# Side-chain swaps in a minibinder for a DeoR-like sensor domain

The surface this binder covers is a patchwork of helices and loops, where a tyrosine and several alanines lie among charged side chains. It belongs to a DeoR-like transcriptional repressor C-terminal sensor domain-containing protein, and the 71-residue minibinder meets it with two helices.

Target sequence: MDQKDRIAKAALAEIPEDGAILLDAGTTTTRLAELLPTDRELTVVTNSVTIAAALSTRTNLTLMLLGGRLQPHNLAAVDTWSLRVLRDTYVDVAFIGAAGVSVSRGLTVVHGAEATVKRAVIAAARRTVLLADHTKIGTVDGVCFGALADIDLLITDTGVDAVAAEEISAAGPQVIST

Starting binder sequence: HISLGAELLRVSRIWAADARRFQREIDALGGDSPRVQFLRHKLALARSAAAHFLALGRRVAAEERRRLGLN

Modelled complex:
């Protein structure tokens, strides 16, 4: 079982009994989407065409797809339409990824349009869970979209350096290694 | 049946309750630790969201009353 599967399985503990979650576009969040429970009623908000398609047959879910300009490389909706809708969106928990997680440089993603959407996602959620395997820890890759203090929980794998995990925990979020 | 305006006002109250919880935790901890600074950030976000949804909910509820002929 690879790191993304273990991280996605651990993230299941953060899925509420009812209410709304947001899954942003990403490979780890797609693994989580595939594992969502079938025995409870959830609203799922996503800007990912891939995730929306994967969940399209789930009868226990109310699926809400954010619109906007689709990025060709990951089929994520970005720019004005997604941002306008997110301003008036409320979710109980958002699950997001990052290209880099750094104590000194914050949370980064390669593309600026994605960074802007991720900032809006953080603002829409009561609780933000960052899903990032150990290869992202200590890495800076692209545009900053937030500080570690903006997230509540990091779920990573046991490949993470223990000193790095402690530094992240001291900067705000709880850290779970799986 | 819950109207959209009522739902938005409910969301505002959820954020307001979160803000009160964060404020109580800040008060109980005291000082200016990293945990307190984290909670102050969360508090600011919750207050902003509560205000946003309060204003939005009131506007939508007023529009709903006009559409139904209730002034």
């Amino acid at each position: 079982m690879d790191q993304k599967d273990r991280i996605a399985k651990a993230a299941l503990a953060e899925i509420p009994e009812d209410g709304a979650i947001l899954l942003d576009a990403g490979t780890t969040t797609t693994r989580l989407a595939e594992l969502l429970p079938t025995d409870r009623e959830l609203t799922v908000v996503t800007n990912s065409v891939t995730i929306a398609a994967a969940l399209s047959t789930r009868t226990n879910l109310t699926l809400m797809l954010l619109g906007g300009r689709l990025q060709p490389h990951n089929l994520a909706a970005v720019d004005t339409w997604s941002l306008r809708v997110l301003r008036d969106t409320y979710v109980d928990v958002a699950f997001i990824g990052a290209a880099g997680v750094s104590v000194s440089r914050g949370l980064t993603v390669v593309h600026g349009a994605e960074a802007t959407v991720k900032r809006a996602v953080i603002a829409a959620a009561r609780r933000t869970v960052l899903l990032a395997d150990h290869t992202k820890i200590g890495t800076v890759d692209g545009v900053c979209f937030g500080a570690l203090a903006d997230i509540d929980l990091l779920i990573t794998d046991t490949g993470v350096d223990a000193v790095a995990a402690e530094e992240i925990s001291a900067a705000g979020p709880q850290v779970i290694s799986t | 049946h819950i109207s959209l305006g009522a739902e938005l006002l409910r969301v505002s109250r959820i954020w307001a309750a979160d803000a009160r919880r964060f404020q109580r935790e800040i008060d109980a901890l005291g000082g200016d630790s990293p945990r307190v600074q984290f909670l102050r950030h969360k508090l600011a976000l919750a207050r902003s969201a509560a205000a946003h949804f309060l204003a939005l909910g009131r506007r939508v509820a007023a529009e709903e009353r006009r559409r139904l002929g209730l002034n």

All structures and effects of swaps described here are computed predictions, not measurements. Each variant is compared with the reference, the best design up to that point.

## Ala49 to Arg

Binder Ala49, on helix 2, has no steady target contact. How would predicted affinity compare with Arg in its place?

It is much higher, and this variant becomes the reference. Arg49 hydrogen-bonds to the backbone of target Arg87 and Ala123 and rests against Ala123. A long polar side chain probably reaches carbonyls that alanine leaves unused.

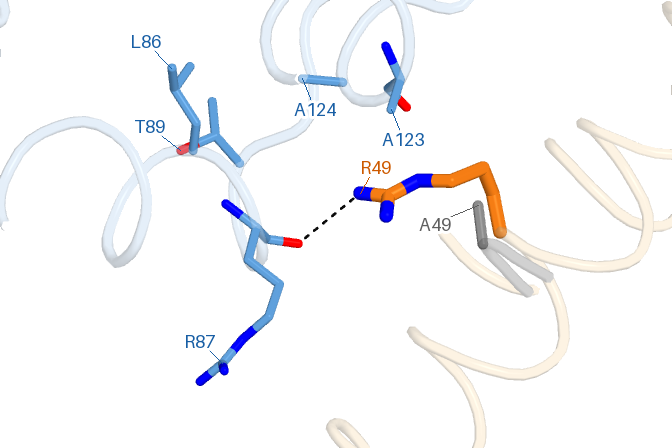
Ala49 to Arg near target Arg87 and Ala123, with the old side chain gray, the new one orange and target residues blue. Each close-up shows one of several predicted models, with close polar atoms joined by dashes; some don't hold up in repeat predictions, and the text doesn't count them.

## Phe53 to Val

Binder Phe53, on helix 2, lies against target Asp88. Could a swap to Val weaken the modelled interaction?

Yes, it likely weakens it greatly, so Phe stays. The variant has no reliable placement on the target, perhaps because valine cannot reproduce the ring's fit.

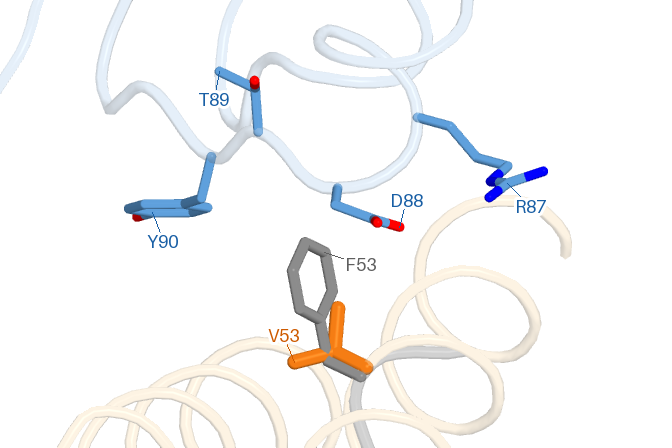
Phe53 to Val, laid onto the earlier design's pose, near target Asp88 and Tyr90.

## Ile14 to Tyr

Binder Ile14, on helix 1, touches target Tyr90 and Arg126. Does a swap to Tyr damage predicted binding?

It does, severely, and Ile is kept. No dependable bound arrangement emerges. The bulky ring may not fit where isoleucine nestles against two large target side chains.

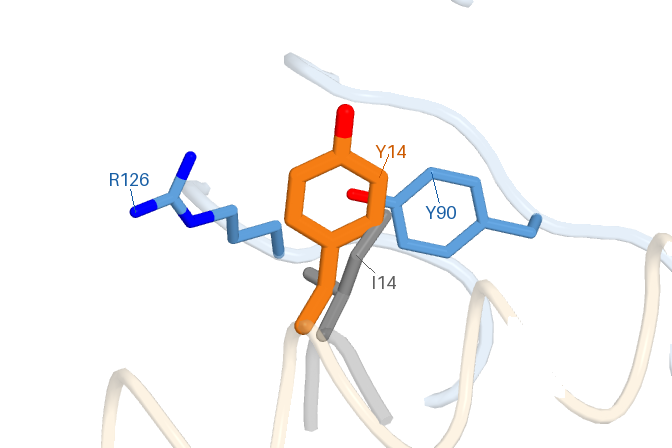
Ile14 to Tyr beside target Tyr90 and Arg126.

## Phe53 to Leu

Imagine Leu replacing binder Phe53 against target Asp88. How would predicted affinity compare?

It is far lower than the reference's, and the binder's position becomes uncertain. Leucine is hydrophobic and fairly large, which suggests that this site depends on shape as well as oiliness.

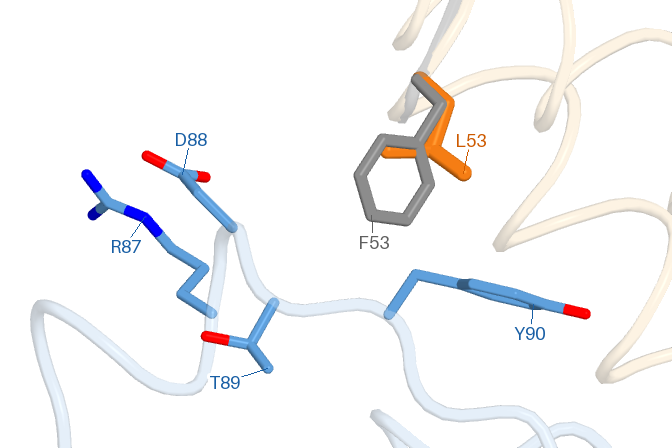
Phe53 to Leu, overlaid on the earlier design's pose, near target Asp88 and Tyr90.

## Phe38 to Tyr

Binder Phe38, on helix 2, covers target Ala149 and Gly172. Could Tyr here weaken the interaction?

Unlikely; predicted binding stays similar, and the reference keeps Phe. Tyr38 preserves the packing and adds hydrogen bonds to target Asp152 and the Ile151 backbone. These may only repay the cost of taking the hydroxyl out of water.

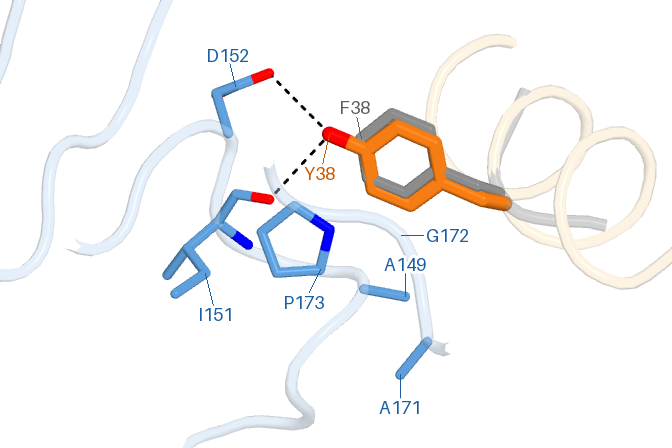
Phe38 to Tyr among target Ala149, Ile151, Asp152 and Gly172.

## Leu56 to His

Binder Leu56, on helix 2, leans on target Asp88. Does His at this position harm binding?

It does; predicted binding suffers, so Leu stays. His56 still touches Asp88 and hydrogen-bonds to it and to target Arg87. Elsewhere in the binder, Leu8 meets Asp88 and Arg49 gains bonds to the target backbone at Ile122 and Ala125, but His52 loses its hydrogen bond to Asp88. That loss may outweigh the gains, though the contacts alone do not settle it.

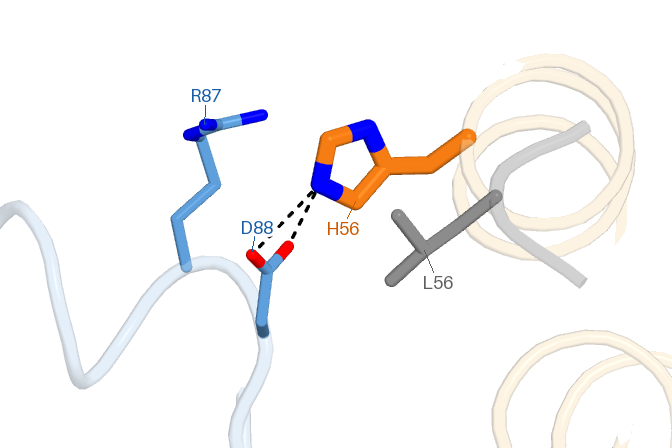
Leu56 to His beside target Arg87 and Asp88.

## Phe53 to Tyr

Suppose binder Phe53, the ring against target Asp88, becomes Tyr. Where would affinity stand?

It is predicted to fall far below that of the reference. Tyr53 keeps the Asp88 contact and hydrogen-bonds to the backbone of target Thr89, so the contacts do not explain the drop. Possibly the site fits phenylalanine too closely to accept a hydroxyl comfortably.

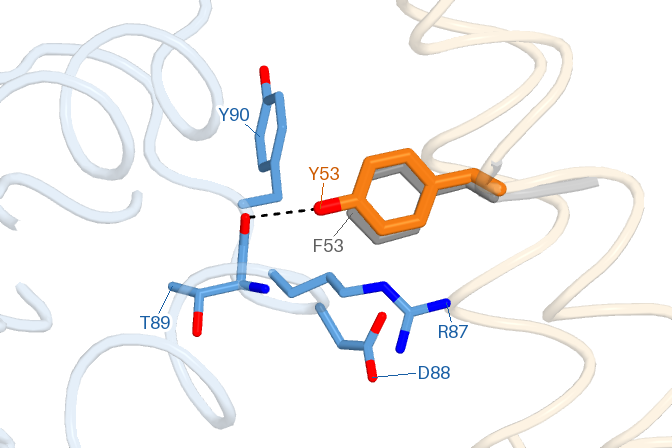
Phe53 to Tyr near target Asp88 and Thr89.

## Arg49 to Met

Binder Arg49 bonds to the backbone of target Arg87 and Ala123. Could Met in its place weaken the interaction?

Yes, a large loss is expected, and Arg is retained. The variant finds no convincing docked position. Methionine is long but cannot donate side-chain hydrogen bonds, which probably matter here.

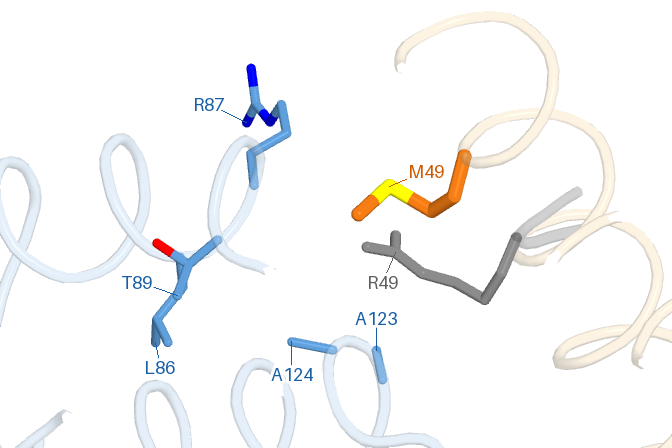
Arg49 to Met near target Arg87 and Ala123.

## Ile14 to Val, Asp18 to Tyr and Leu56 to Tyr

On binder helix 1, Ile14 touches target Tyr90 and Arg126, and Asp18 forms a salt bridge with Arg126. Binder Leu56 meets target Asp88. Does swapping them for Val, Tyr and Tyr, respectively, damage binding?

It does; predicted binding suffers badly, and the reference stands. The complex cannot be modelled with confidence. Losing the salt bridge is a plausible cause, but no single swap can be blamed.

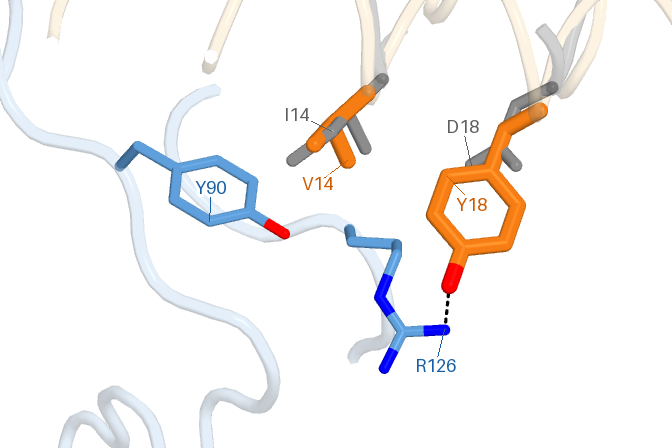
Asp18 to Tyr and Ile14 to Val beside target Tyr90 and Arg126.

## Leu8 to Tyr

Binder Leu8, on helix 1, makes no lasting target contact in the reference. How would a variant with Tyr here compare?

Its predicted affinity is higher, and Tyr8 joins Arg49 in the new reference. Tyr8 only grazes target Asp88, while binder Asp18 now packs against target Arg126. The benefit may be indirect, through how helix 1 settles.

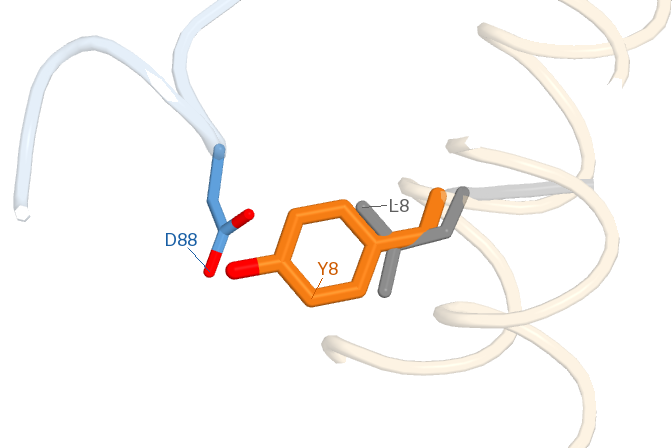
Leu8 to Tyr near target Asp88.

## Pro34 to Val

Binder Pro34, on helix 2, just brushes target Ala170. Could a swap to Val weaken the interaction?

Probably not; computed binding is about the same, and Pro stays. Val34 rests on target Ala171, and binder Arg49 gains a hydrogen bond to the backbone of target Thr89. These additions seem to contribute little.

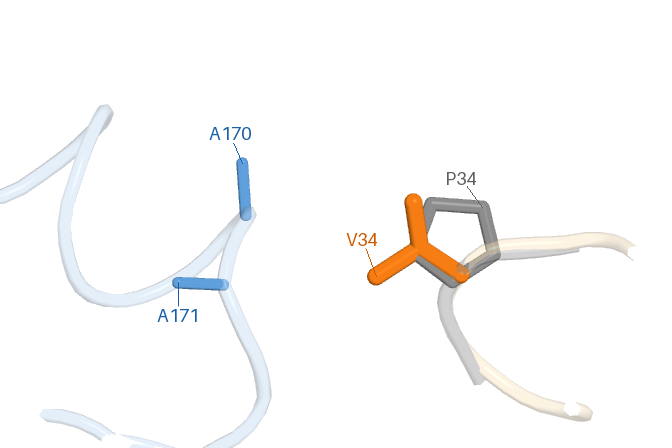
Pro34 to Val beside target Ala170 and Ala171.

## Phe53 to Ala

Does trimming binder Phe53, which covers target Asp88, down to Ala hurt predicted binding?

It does, heavily, and the reference is unchanged. Ala53 holds no steady contact, and binder Asp18 loses its packing against target Arg126. Together with Val, Leu and Tyr, this points to a need for phenylalanine's particular flat, nonpolar shape.

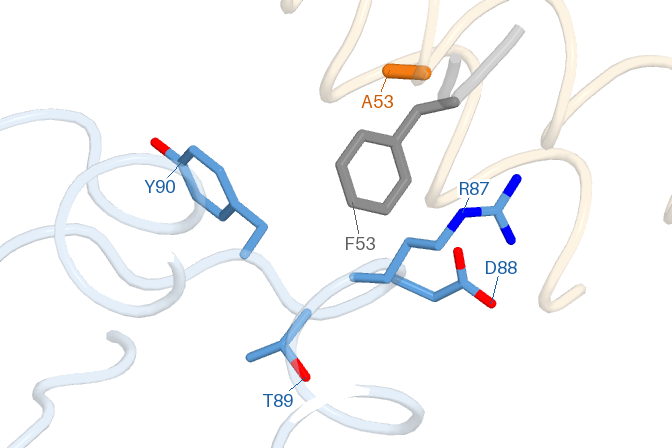
Phe53 to Ala near target Asp88 and Tyr90.

## Val11 to Gln

Binder Val11, on helix 1, sits against target Tyr90. What happens to predicted affinity if it becomes Gln?

It drops far below the reference's, so Val remains. No well-defined complex results. A longer, polar side chain probably suits the tyrosine ring less than a compact hydrophobic one does.

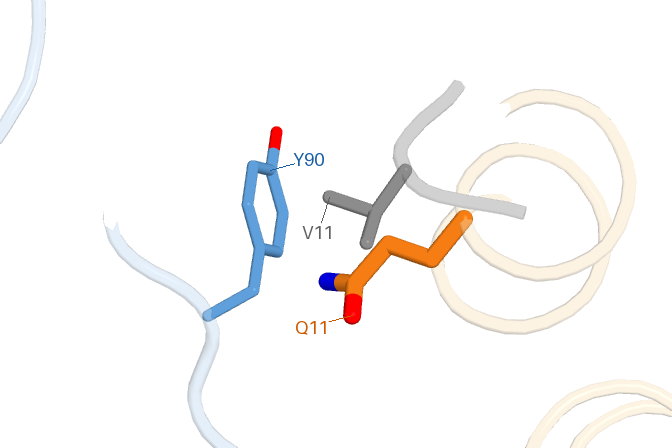
Val11 to Gln beside target Tyr90.

## Tyr8 to Asn, Ile14 to His and Arg49 to Tyr

Binder Tyr8 skims target Asp88, Ile14 touches target Tyr90 and Arg126, and Arg49 bonds to the target backbone. Could Asn, His and Tyr, respectively, weaken the interaction?

Yes, it is predicted to weaken sharply, and none is kept. The binding geometry is left unresolved. Earlier variants suggest that positions 14 and 49 are sensitive, but the effects cannot be separated here.

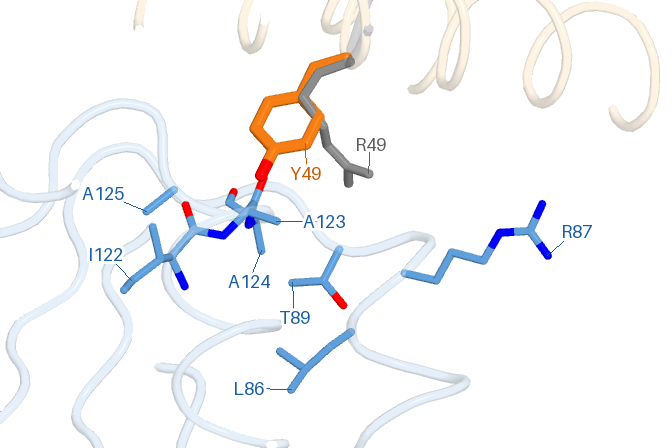
Arg49 to Tyr, laid onto the earlier design's pose, near target Arg87 and Ala123.

## Glu7 to Tyr, Leu45 to Lys and Arg49 to Gln

Binder Glu7, on helix 1, has no steady contact. On helix 2, Leu45 lightly touches target Ile122 and Ala123, and Arg49 bonds to the backbone of target Arg87 and Ala123. Do Tyr7, Lys45 and Gln49 together damage binding?

They don't; predicted binding improves, and this variant becomes the reference. Tyr7 grazes target Tyr90. Lys45 hydrogen-bonds to the backbone of target Ile122 and Ala125 and lies against Ala123, while Gln49 keeps the Ala123 backbone bond. Lysine and glutamine may share arginine's former role, though no swap can be credited alone.

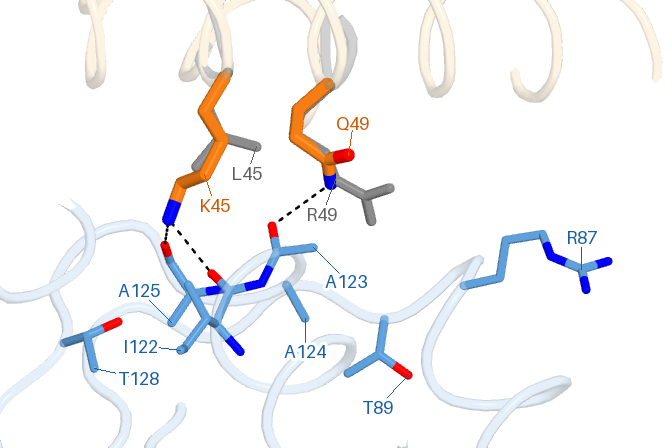
Arg49 to Gln and Leu45 to Lys near target Ile122, Ala123 and Ala125.

## What this target wants from a binder

The best design overall carries Tyr7, Tyr8, Lys45 and Gln49. Its interface is confidently modelled, and its predicted binding is far better than the starting binder's.

Its sequence: HISLGAYYLRVSRIWAADARRFQREIDALGGDSPRVQFLRHKLAKARSQAAHFLALGRRVAAEERRRLGLN

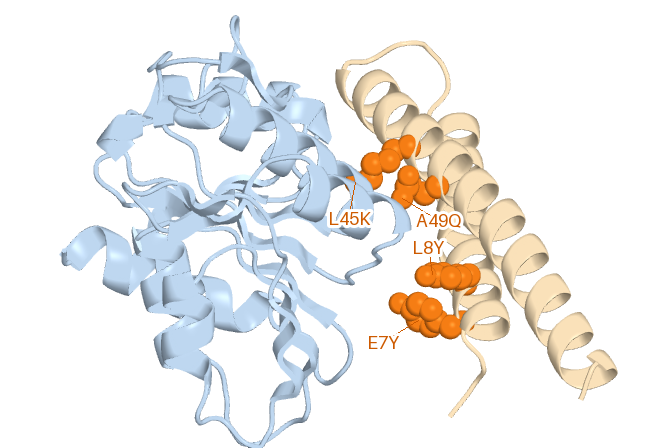
The whole final complex, with the target pale blue, the binder pale orange and side chains that differ from the start as orange spheres.

On binder helix 1, the predictions favor branched hydrophobic side chains, Val11 and Ile14, against target Tyr90, with Tyr8 at the margin. On helix 2, they favor Phe53 and Leu56 against target Asp88, and long hydrogen-bond donors facing the target backbone around Ala123: either Arg49, or Lys45 with Gln49, tested only alongside Tyr7.

Binder Asp18 and Lys42 form salt bridges with target Arg126 and Asp152, and binder His41 and His52 hydrogen-bond to target Asp150 and Asp88, though none is tested alone. Binder position 38 accepts Phe or Tyr, and position 34 Pro or Val.

The predictions argue against replacing Phe53, even with Tyr, and against polar Gln at 11, bulky Tyr at 14, nonpolar Ala or Met at 49, and His at 56. Where a hydrophobic side chain already fits, they give no reward for an extra hydrogen bond.